The target is Myb/SANT-like DNA-binding domain-containing protein 3 from Pleocyemata, possibly just one domain of it. The site is a largely helical surface that mixes small hydrophobic side chains with glutamines, histidines and charged residues.

Target sequence: MAEYGEGAEGRRKWFIPYEKKVLTALIEQHKDVVECKKRDGASNREKEKVWEVIAAQFSAHPSTQARTSRELRRCWENMKARAKKALDR

The binder is an antibody Fv with a heavy chain (HC) and a light chain (LC), starting from: VH: QVQLQESGPGLVKPSETLSLTCTVSGYSNPFLISWNWIRQPFGKGLEWMGYIDDKGKTKFNPSLKNRVTISRDTSKNQFSLKLSSVTAADTAVYYCAREFFLLPFDYWGQGTTVTVSS VL: DIQMTQSPSSLSASVGDRVTITCRASQDIKKWLNWYQQKPGKAPKLLIYYASVLQSGVPSRFSGSGSGTDYTFTISSLQPEDIATYFCQQSYGLPATFGGGTKLEIK

Modelled complex:
Amino acid sequence: MAEYGEGAEGRRKWFIPYEKKVLTALIEQHKDVVECKKRDGASNREKEKVWEVIAAQFSAHPSTQARTSRELRRCWENMKARAKKALDR
Amino acid sequence: QVQLQESGPGLVKPSETLSLTCTVSGYSNPFLISWNWIRQPFGKGLEWMGYIDDKGKTKFNPSLKNRVTISRDTSKNQFSLKLSSVTAADTAVYYCAREFFLLPFDYWGQGTTVTVSS
Amino acid sequence: DIQMTQSPSSLSASVGDRVTITCRASQDIKKWLNWYQQKPGKAPKLLIYYASVLQSGVPSRFSGSGSGTDYTFTISSLQPEDIATYFCQQSYGLPATFGGGTKLEIK
Repeated sequence: MAEYGEGAEGRRKWFIPYEKKVLTALIEQHKDVVECKKRDGASNREKEKVWEVIAAQFSAHPSTQARTSRELRRCWENMKARAKKALDR
Repeated sequence: QVQLQESGPGLVKPSETLSLTCTVSGYSNPFLISWNWIRQPFGKGLEWMGYIDDKGKTKFNPSLKNRVTISRDTSKNQFSLKLSSVTAADTAVYYCAREFFLLPFDYWGQGTTVTVSS
Repeated sequence: DIQMTQSPSSLSASVGDRVTITCRASQDIKKWLNWYQQKPGKAPKLLIYYASVLQSGVPSRFSGSGSGTDYTFTISSLQPEDIATYFCQQSYGLPATFGGGTKLEIK
């Protein structure tokens, strides 16, 4: 299926639903590290390494637009905030 | 937890077809998952044979030429390997393994030995 | 095919020693390099992925590094339970390919 790469258009700002599905699946595979609550330097470095893996996986998927680890981490935080708000309704 | 278990005959005659099944049990979301066959001849290294992915697409190691078929039966949570025209060189331990997109093989079966002999 | 050249093929070391194993890929594999441990009669067990990321539950004495074509696996202080064969594997391209292995023994 053609994504947003048809033609020479710039990168899309917003994530589409399928991209959020991919991101969720990637985070699930790495949840022990991504959701680790330790805040020391070693734990933070490990978390950064895993986010670089997630970014590399996401960007390699044929139906996704390439994104940095920072962009993906922000997307995840926003998705969590939205989900929490829906439960609090 | 995901668990994989290989099954099939341990002895196959030369020129015949080797047939193995991997049964997958435990919780597993199929999205972005591929199911792989990997073999290891006695005292030698590991050789990737091929996979079938969550969409049913297959890929095979060119070194096995067109002797390999991989299929799945989603109703039984099984996937299968067929290797045609076997010779003694195909004697090995055969593993099934799970791969999540671009991650390494995180779950392996225990392995099953297949001997090709008259 | 991407060839993985692993060295040494065998290695003997004492408990407490620092152990280093290397893998060289025939082309740039962009850190898609994994390390496995295999004990006799058992399936391989994943230790490290994406060159340097430690798999959950793996002791911190294991580490990996590298980029491009050259990758290194290190055990900082060898323990008796680390006797095994170690393999690298690239997941950058198909077919997936493995190094020839390094048999590690305690002397």

All structures and binding effects here come from calculation, not experiment. Numbering runs sequentially along each chain rather than following an antibody scheme. Binder residues carry HC or LC, and unprefixed residues are the target's.

At the start, HC Phe31 in CDR-H1 rests on Tyr18, Lys21, Val22 and Ala25. In CDR-H3, HC Phe100 covers Ala25, Leu26 and Gln29, while HC Phe101, HC Leu102 and HC Leu103 gather around Gln57. LC Trp32, LC Tyr49 and LC Tyr50 together meet His30, Val53, Ala56 and Gln57. Each step is compared with the working design, the best so far.

## Step 1: CDR-H1 and CDR-L3

With HC Ile33Val and LC Tyr92Asn, predicted binding is stronger. Both side chains shrink, but neither position holds a steady contact with the target before or after, so the contacts do not explain the gain. Both replacements enter the working design.

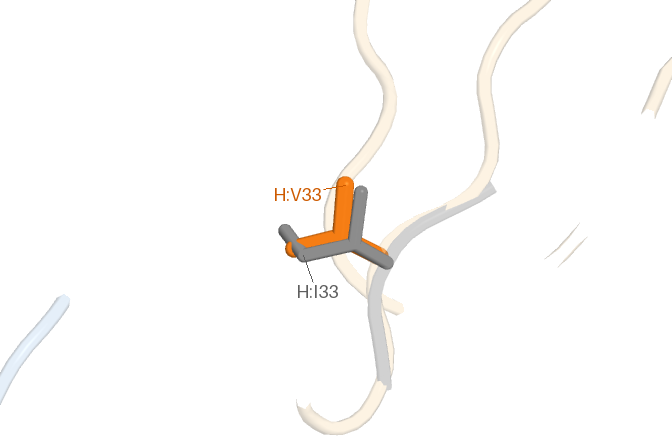
HC Ile33Val is shown with the old side chain gray and the new one orange; target residues, blue in close-ups, are too distant to appear here. These views use one predicted model apiece and draw its polar contacts as dashes; the discussion ignores those that don't recur across predictions.

## Step 2: CDR-H1 and CDR-H3

HC Ser34Thr with HC Glu99Gln is favored by the calculation. Neither position engages the target, and elsewhere LC Tyr49 actually loses its hydrogen bond to His30. Adding a methyl group or removing a negative charge may help the loops indirectly, though the effects cannot be separated. Both are kept.

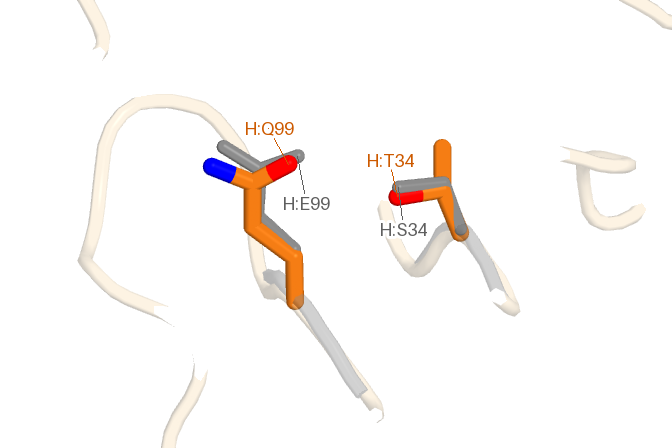
HC Ser34Thr and HC Glu99Gln, with no target residue near enough to draw.

## Step 3: CDR-H2 and both third loops

On making HC Lys57Arg, HC Pro104Gly and LC Gly93Ser, the modelled interaction gets stronger. None contacts the target steadily, but LC Tyr49 regains its hydrogen bond to His30 and HC Leu102 eases away from Gln57. Exchanging rigid proline for flexible glycine might let CDR-H3 settle differently, although either other replacement could contribute. All three carry forward.

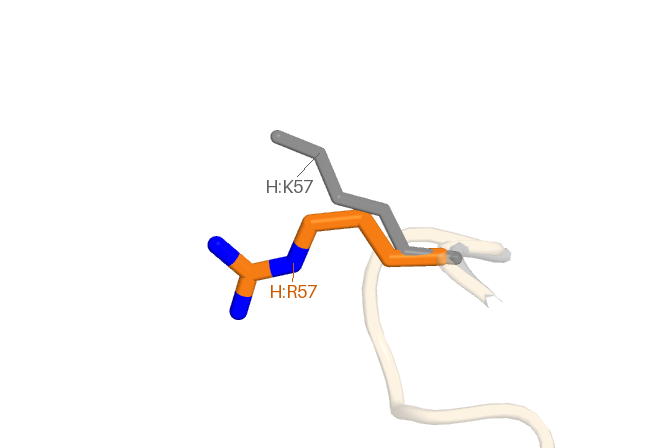
HC Lys57Arg, with no target residue close by.

## Step 4: CDR-H1 and CDR-L2

For HC Leu32Phe with LC Ser52Asp, the predicted effect is negative. HC Leu32 only grazes Val22, Ala25, Leu26 and His61, whereas the phenylalanine packs against them, and LC Asp52 adds a backbone hydrogen bond to Lys49. HC Asn29 also settles against Glu28.

However, HC Phe31 loses its packing on Val22, HC Phe100 its packing on Ala25, and HC Asp106 its hydrogen bond to Gln29. The larger ring plausibly makes room for itself at its neighbours' expense. The working design stays as it is.

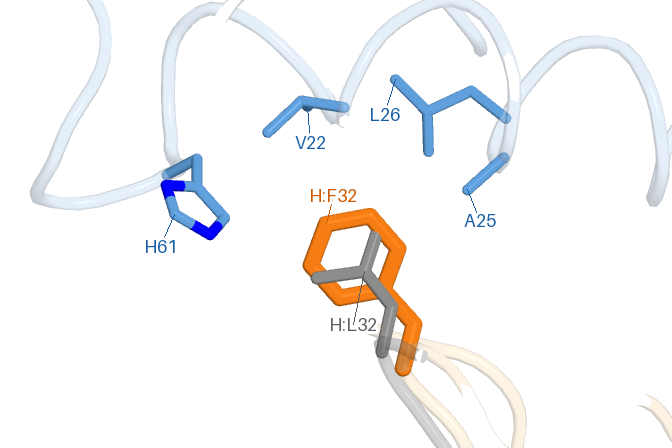
HC Leu32Phe beside target Val22, Ala25, Leu26 and His61.

## Step 5: HC positions 31, 32 and 98

HC Phe31His, HC Leu32Ala and HC Arg98His make predicted binding far weaker. The smaller, more polar histidine keeps none of HC Phe31's packing, the alanine is out of reach, and HC Arg98's hydrogen bond to Gln29 disappears. Losses spread to the HC Asn29 hydrogen bond with Glu28 and to the packing of HC Phe100 on Ala25 and HC Leu103 on Gln29. The hold on this helix seems to loosen broadly, and the set is dropped.

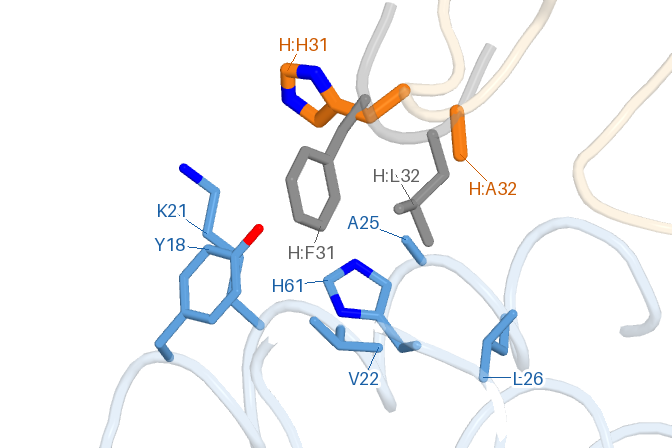
HC Phe31His and HC Leu32Ala with target Tyr18, Lys21, Val22, Ala25, Leu26 and His61.

## Step 6: CDR-H1 and the LC framework

Pairing HC Leu32Ala with LC Tyr49Phe is strongly disfavored by the calculation. LC Phe49 still lies against His30 and Val53 but lacks the hydroxyl to hydrogen-bond with His30. The alanine again gives up HC Leu32's light contacts. The missing bond, the missing leucine bulk or both could be responsible, and neither replacement is kept.

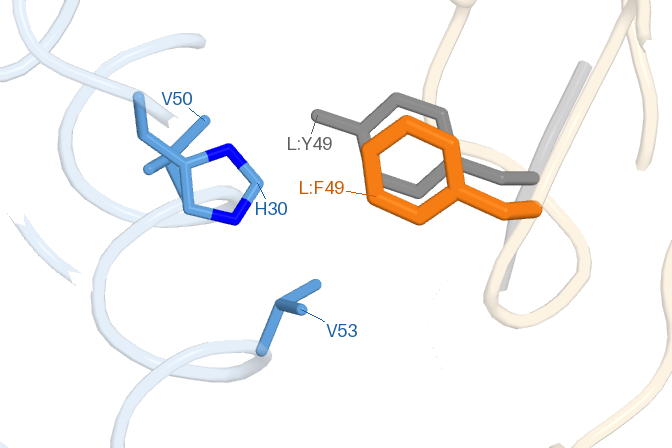
LC Tyr49Phe near target His30, Val50 and Val53.

## Step 7: An asparagine and two aromatics

With HC Asn29Asp, LC Trp32Tyr and LC Tyr49Phe, the modelled interaction gets much weaker. HC Asn29's hydrogen bond to Glu28 goes, as expected when an amide donor becomes a carboxylate facing another. LC Tyr32 trades the tryptophan's packing on Ala56 and Gln57 for a hydrogen bond to the Ala56 backbone. LC Phe49 retains only its packing on His30, and HC Asp106 releases Gln29. Any of these could matter, and all three replacements are discarded.

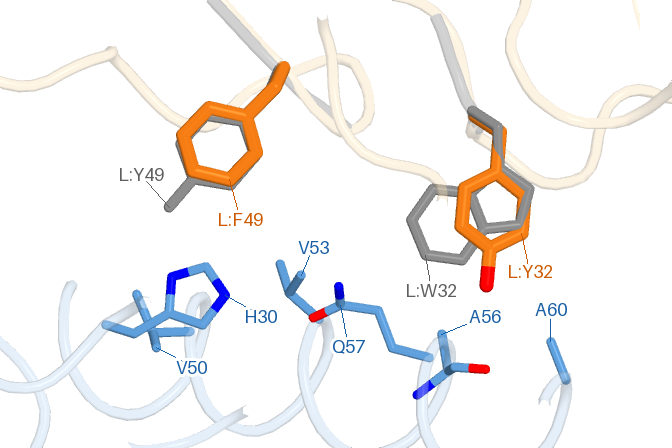
LC Trp32Tyr and LC Tyr49Phe with target His30, Val50, Val53, Ala56, Gln57 and Ala60.

## Step 8: CDR-H1 and CDR-H2

HC Thr34Ser and HC Lys55Asn leave predicted binding about the same. Neither position has a steady target contact in either form. Restoring the serine at no apparent cost hints that HC Glu99Gln mattered more in step 2, though HC Lys55Asn could mask an effect. The working design is unchanged.

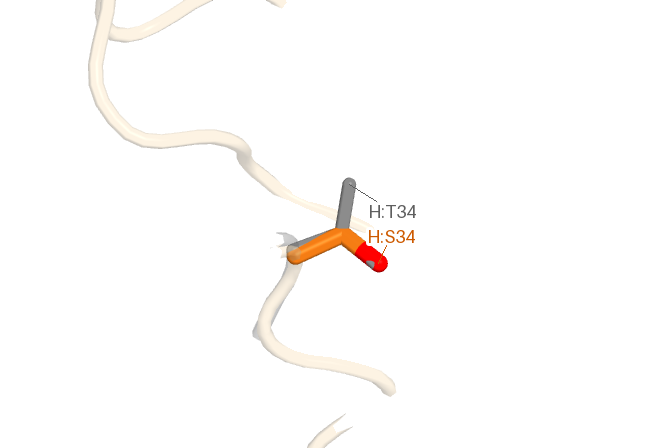
HC Thr34Ser, with no target residue within drawing distance.

## Step 9: CDR-L2 and CDR-L3

The predicted effect of LC Ser52Asp with LC Ala96Leu is roughly neutral. Where the serine only brushes Lys49, LC Asp52 again forms a backbone hydrogen bond, while LC position 96 stays off the target. The extra bond brings no evident benefit, and the comparison makes HC Leu32Phe the likelier cause of the loss in step 4. Neither replacement is adopted.

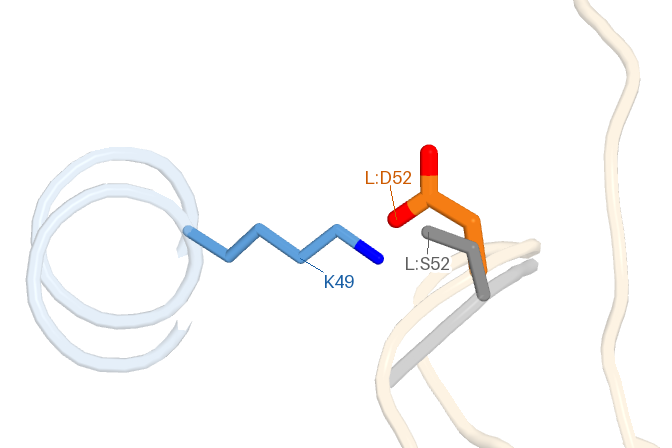
LC Ser52Asp next to target Lys49.

## Step 10: HC positions 31 and 32

After HC Phe31Glu and HC Leu32Ile, predicted binding is far weaker. The glutamate hydrogen-bonds to Tyr18 and forms a salt bridge with Lys21, and the isoleucine packs against Ala25 and Leu26. Yet the ring's broad packing is gone, HC Asn29 loses its bond to Glu28, and HC Leu103 comes off Gln29. Polar pairings must compete with water and probably cannot repay the lost hydrophobic cover. The pair is set aside.

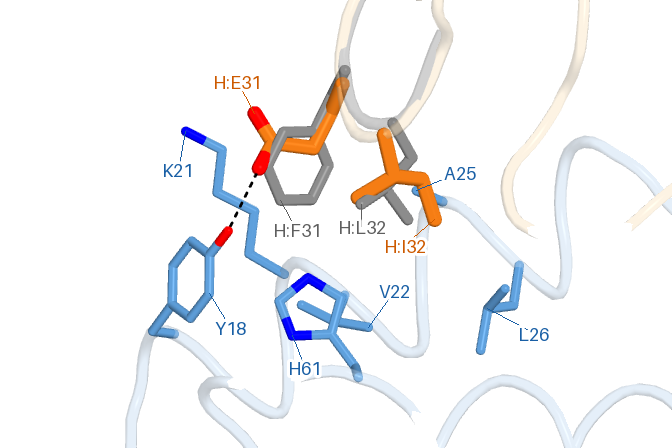
HC Phe31Glu and HC Leu32Ile facing target Tyr18, Lys21, Val22, Ala25, Leu26 and His61.

## Step 11: CDR-H1 and two LC loops

The calculation strongly disfavors HC Phe31Asp combined with LC Trp32Ile and LC Val53Phe. The short aspartate scarcely reaches Lys21 and Ala25, and LC Ile32 loses the tryptophan's hold on Ala56 and Gln57. LC Phe53 gains packing on target Lys49 and Val53, as does HC Leu32 on Ala25. Meanwhile LC Tyr49 leaves His30, HC Asp106 loses its bond to Gln29, and HC Lys55 approaches the similarly charged Lys21. The new ring apparently cannot offset these losses, and nothing carries forward.

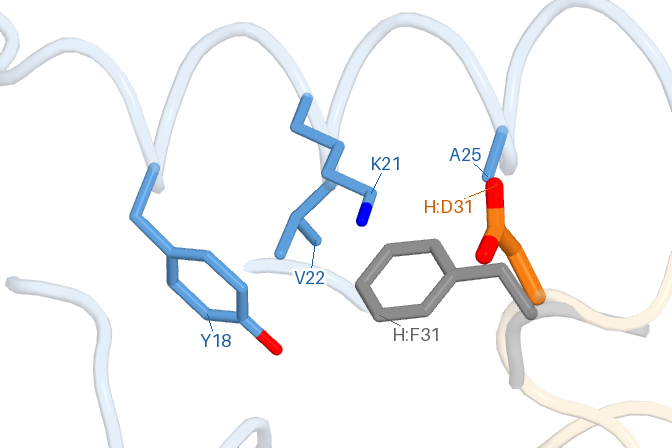
HC Phe31Asp with target Tyr18, Lys21, Val22 and Ala25.

## Step 12: CDR-H3 and the LC framework

HC Phe100Ile with LC Tyr49Leu has a large negative predicted effect. HC Ile100 keeps Gln29 but no longer covers Ala25 and Leu26, and LC Leu49 keeps Val53 but loses His30. Gln29 also loses its contacts with HC Arg98, HC Leu103 and HC Asp106. Hydrophobicity alone seems insufficient, perhaps because branched side chains lack the rings' reach and flat faces. The working design keeps both aromatics.

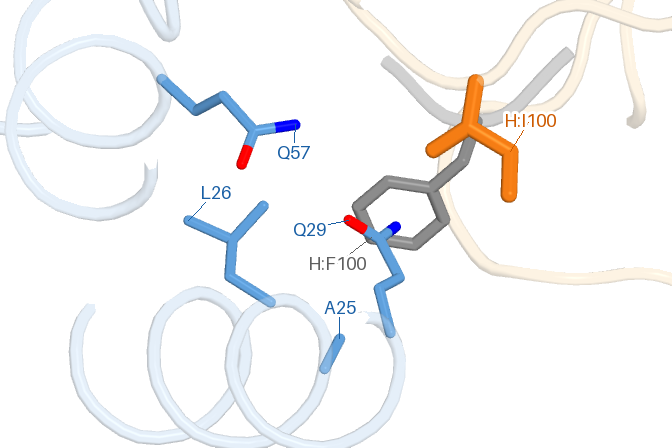
HC Phe100Ile among target Ala25, Leu26, Gln29 and Gln57.

## Step 13: Within CDR-H3

With HC Phe100Val and HC Leu102Glu, the modelled interaction becomes far weaker. Valine, like isoleucine, packs only on Gln29, which again loses HC Leu103 and HC Asp106, although HC Leu32 picks up Leu26. HC Glu102 replaces a leucine that skims Gln57 and Ala60 with a charge that only skims Ala60. The repeated pattern suggests that HC Phe100 supports the contacts around Gln29, though the glutamate may add its own cost. Neither is retained.

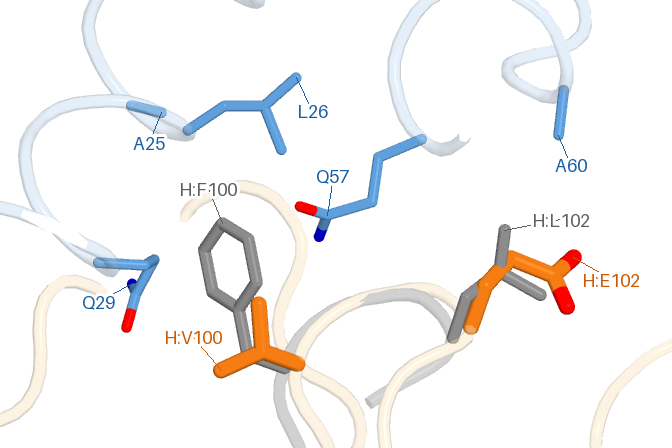
HC Phe100Val and HC Leu102Glu with target Ala25, Leu26, Gln29, Gln57 and Ala60.

## Step 14: CDR-H3 and both first loops

HC Thr34Ser, HC Gln99Asp and LC Lys30Ser give weaker predicted binding. None touches the target steadily, but HC Asp106 loses its hydrogen bond to Gln29. Together with steps 2 and 8, this suggests that an acid at HC position 99 is unfavorable, although LC Lys30Ser cannot be ruled out. The working design stands.

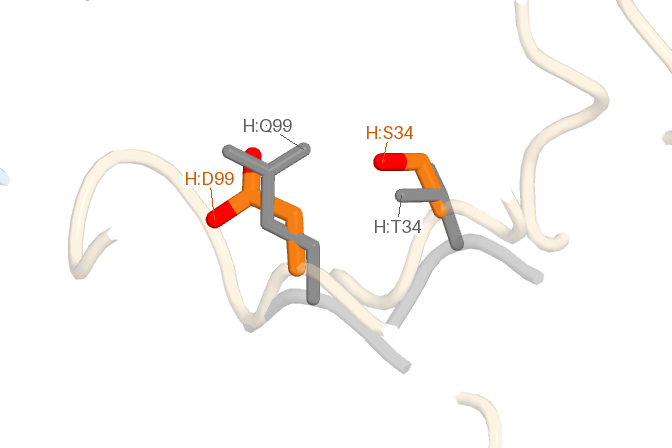
HC Thr34Ser and HC Gln99Asp, with no target residue close enough to show.

## Step 15: A proline and CDR-L3

With HC Pro30Gly, LC Asn92Tyr and LC Leu94Asn, the modelled interaction is essentially unchanged. These positions make no steady target contact, and HC Asn29 loses its hydrogen bond to Glu28 without an evident penalty. That bond may therefore be dispensable, as may the LC Asn92 from step 1. The set is not adopted.

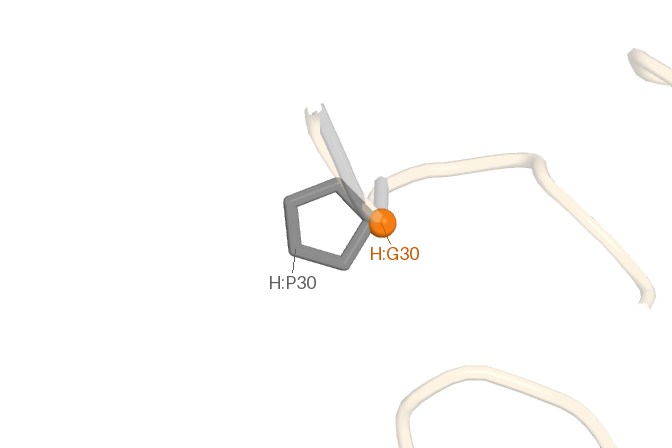
HC Pro30Gly, with no target residue nearby to draw.

## What this target wants

The best design overall comes from step 3 and carries HC Ile33Val, HC Ser34Thr, HC Lys57Arg, HC Glu99Gln, HC Pro104Gly, LC Tyr92Asn and LC Gly93Ser. Its predicted binding is far stronger than the starting design's and its interface is confidently modelled, although none of these residues steadily contacts the target.

Final sequence: VH: QVQLQESGPGLVKPSETLSLTCTVSGYSNPFLVTWNWIRQPFGKGLEWMGYIDDKGRTKFNPSLKNRVTISRDTSKNQFSLKLSSVTAADTAVYYCARQFFLLGFDYWGQGTTVTVSS VL: DIQMTQSPSSLSASVGDRVTITCRASQDIKKWLNWYQQKPGKAPKLLIYYASVLQSGVPSRFSGSGSGTDYTFTISSLQPEDIATYFCQQSNSLPATFGGGTKLEIK

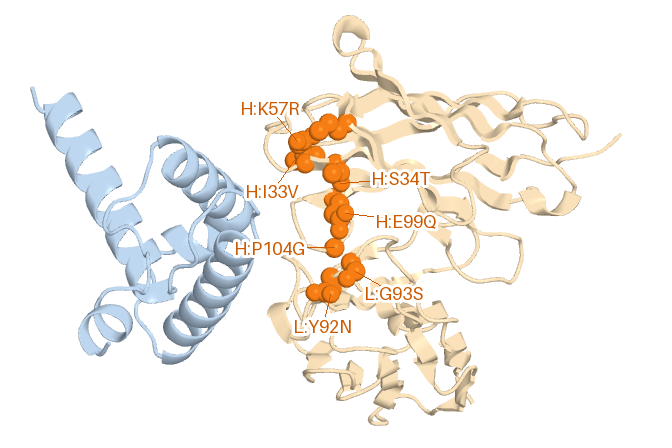
The whole final complex, with the target pale blue, the binder pale orange and side chains that differ from the start as orange spheres.

The predictions favor aromatic cover over the helices: HC Phe31 on Tyr18, Lys21, Val22 and Ala25, HC Phe100 on Ala25, Leu26 and Gln29, and LC Trp32 on Ala56 and Gln57. At LC position 49 they favor tyrosine, which offers His30 both a ring and a hydroxyl, and at HC position 32 a medium-sized leucine. Because replacements always come in groups, these individual preferences are inferences.

In the model, Gln29 takes hydrogen bonds from HC Arg98 and HC Asp106 and packing from HC Leu103. HC Phe101 covers Gln57, Ala60 and His61 and makes a backbone hydrogen bond with Gln57, while LC Tyr50 covers Val53 and Ala56, though neither ring is tested by replacement.

The calculation disfavors sets that exchange the contacting rings for smaller or charged side chains, crowd HC position 32, or put an acid at HC position 99. It favors keeping the aromatic contacts and the polar partners of Gln29 intact while adjusting the loop residues around them.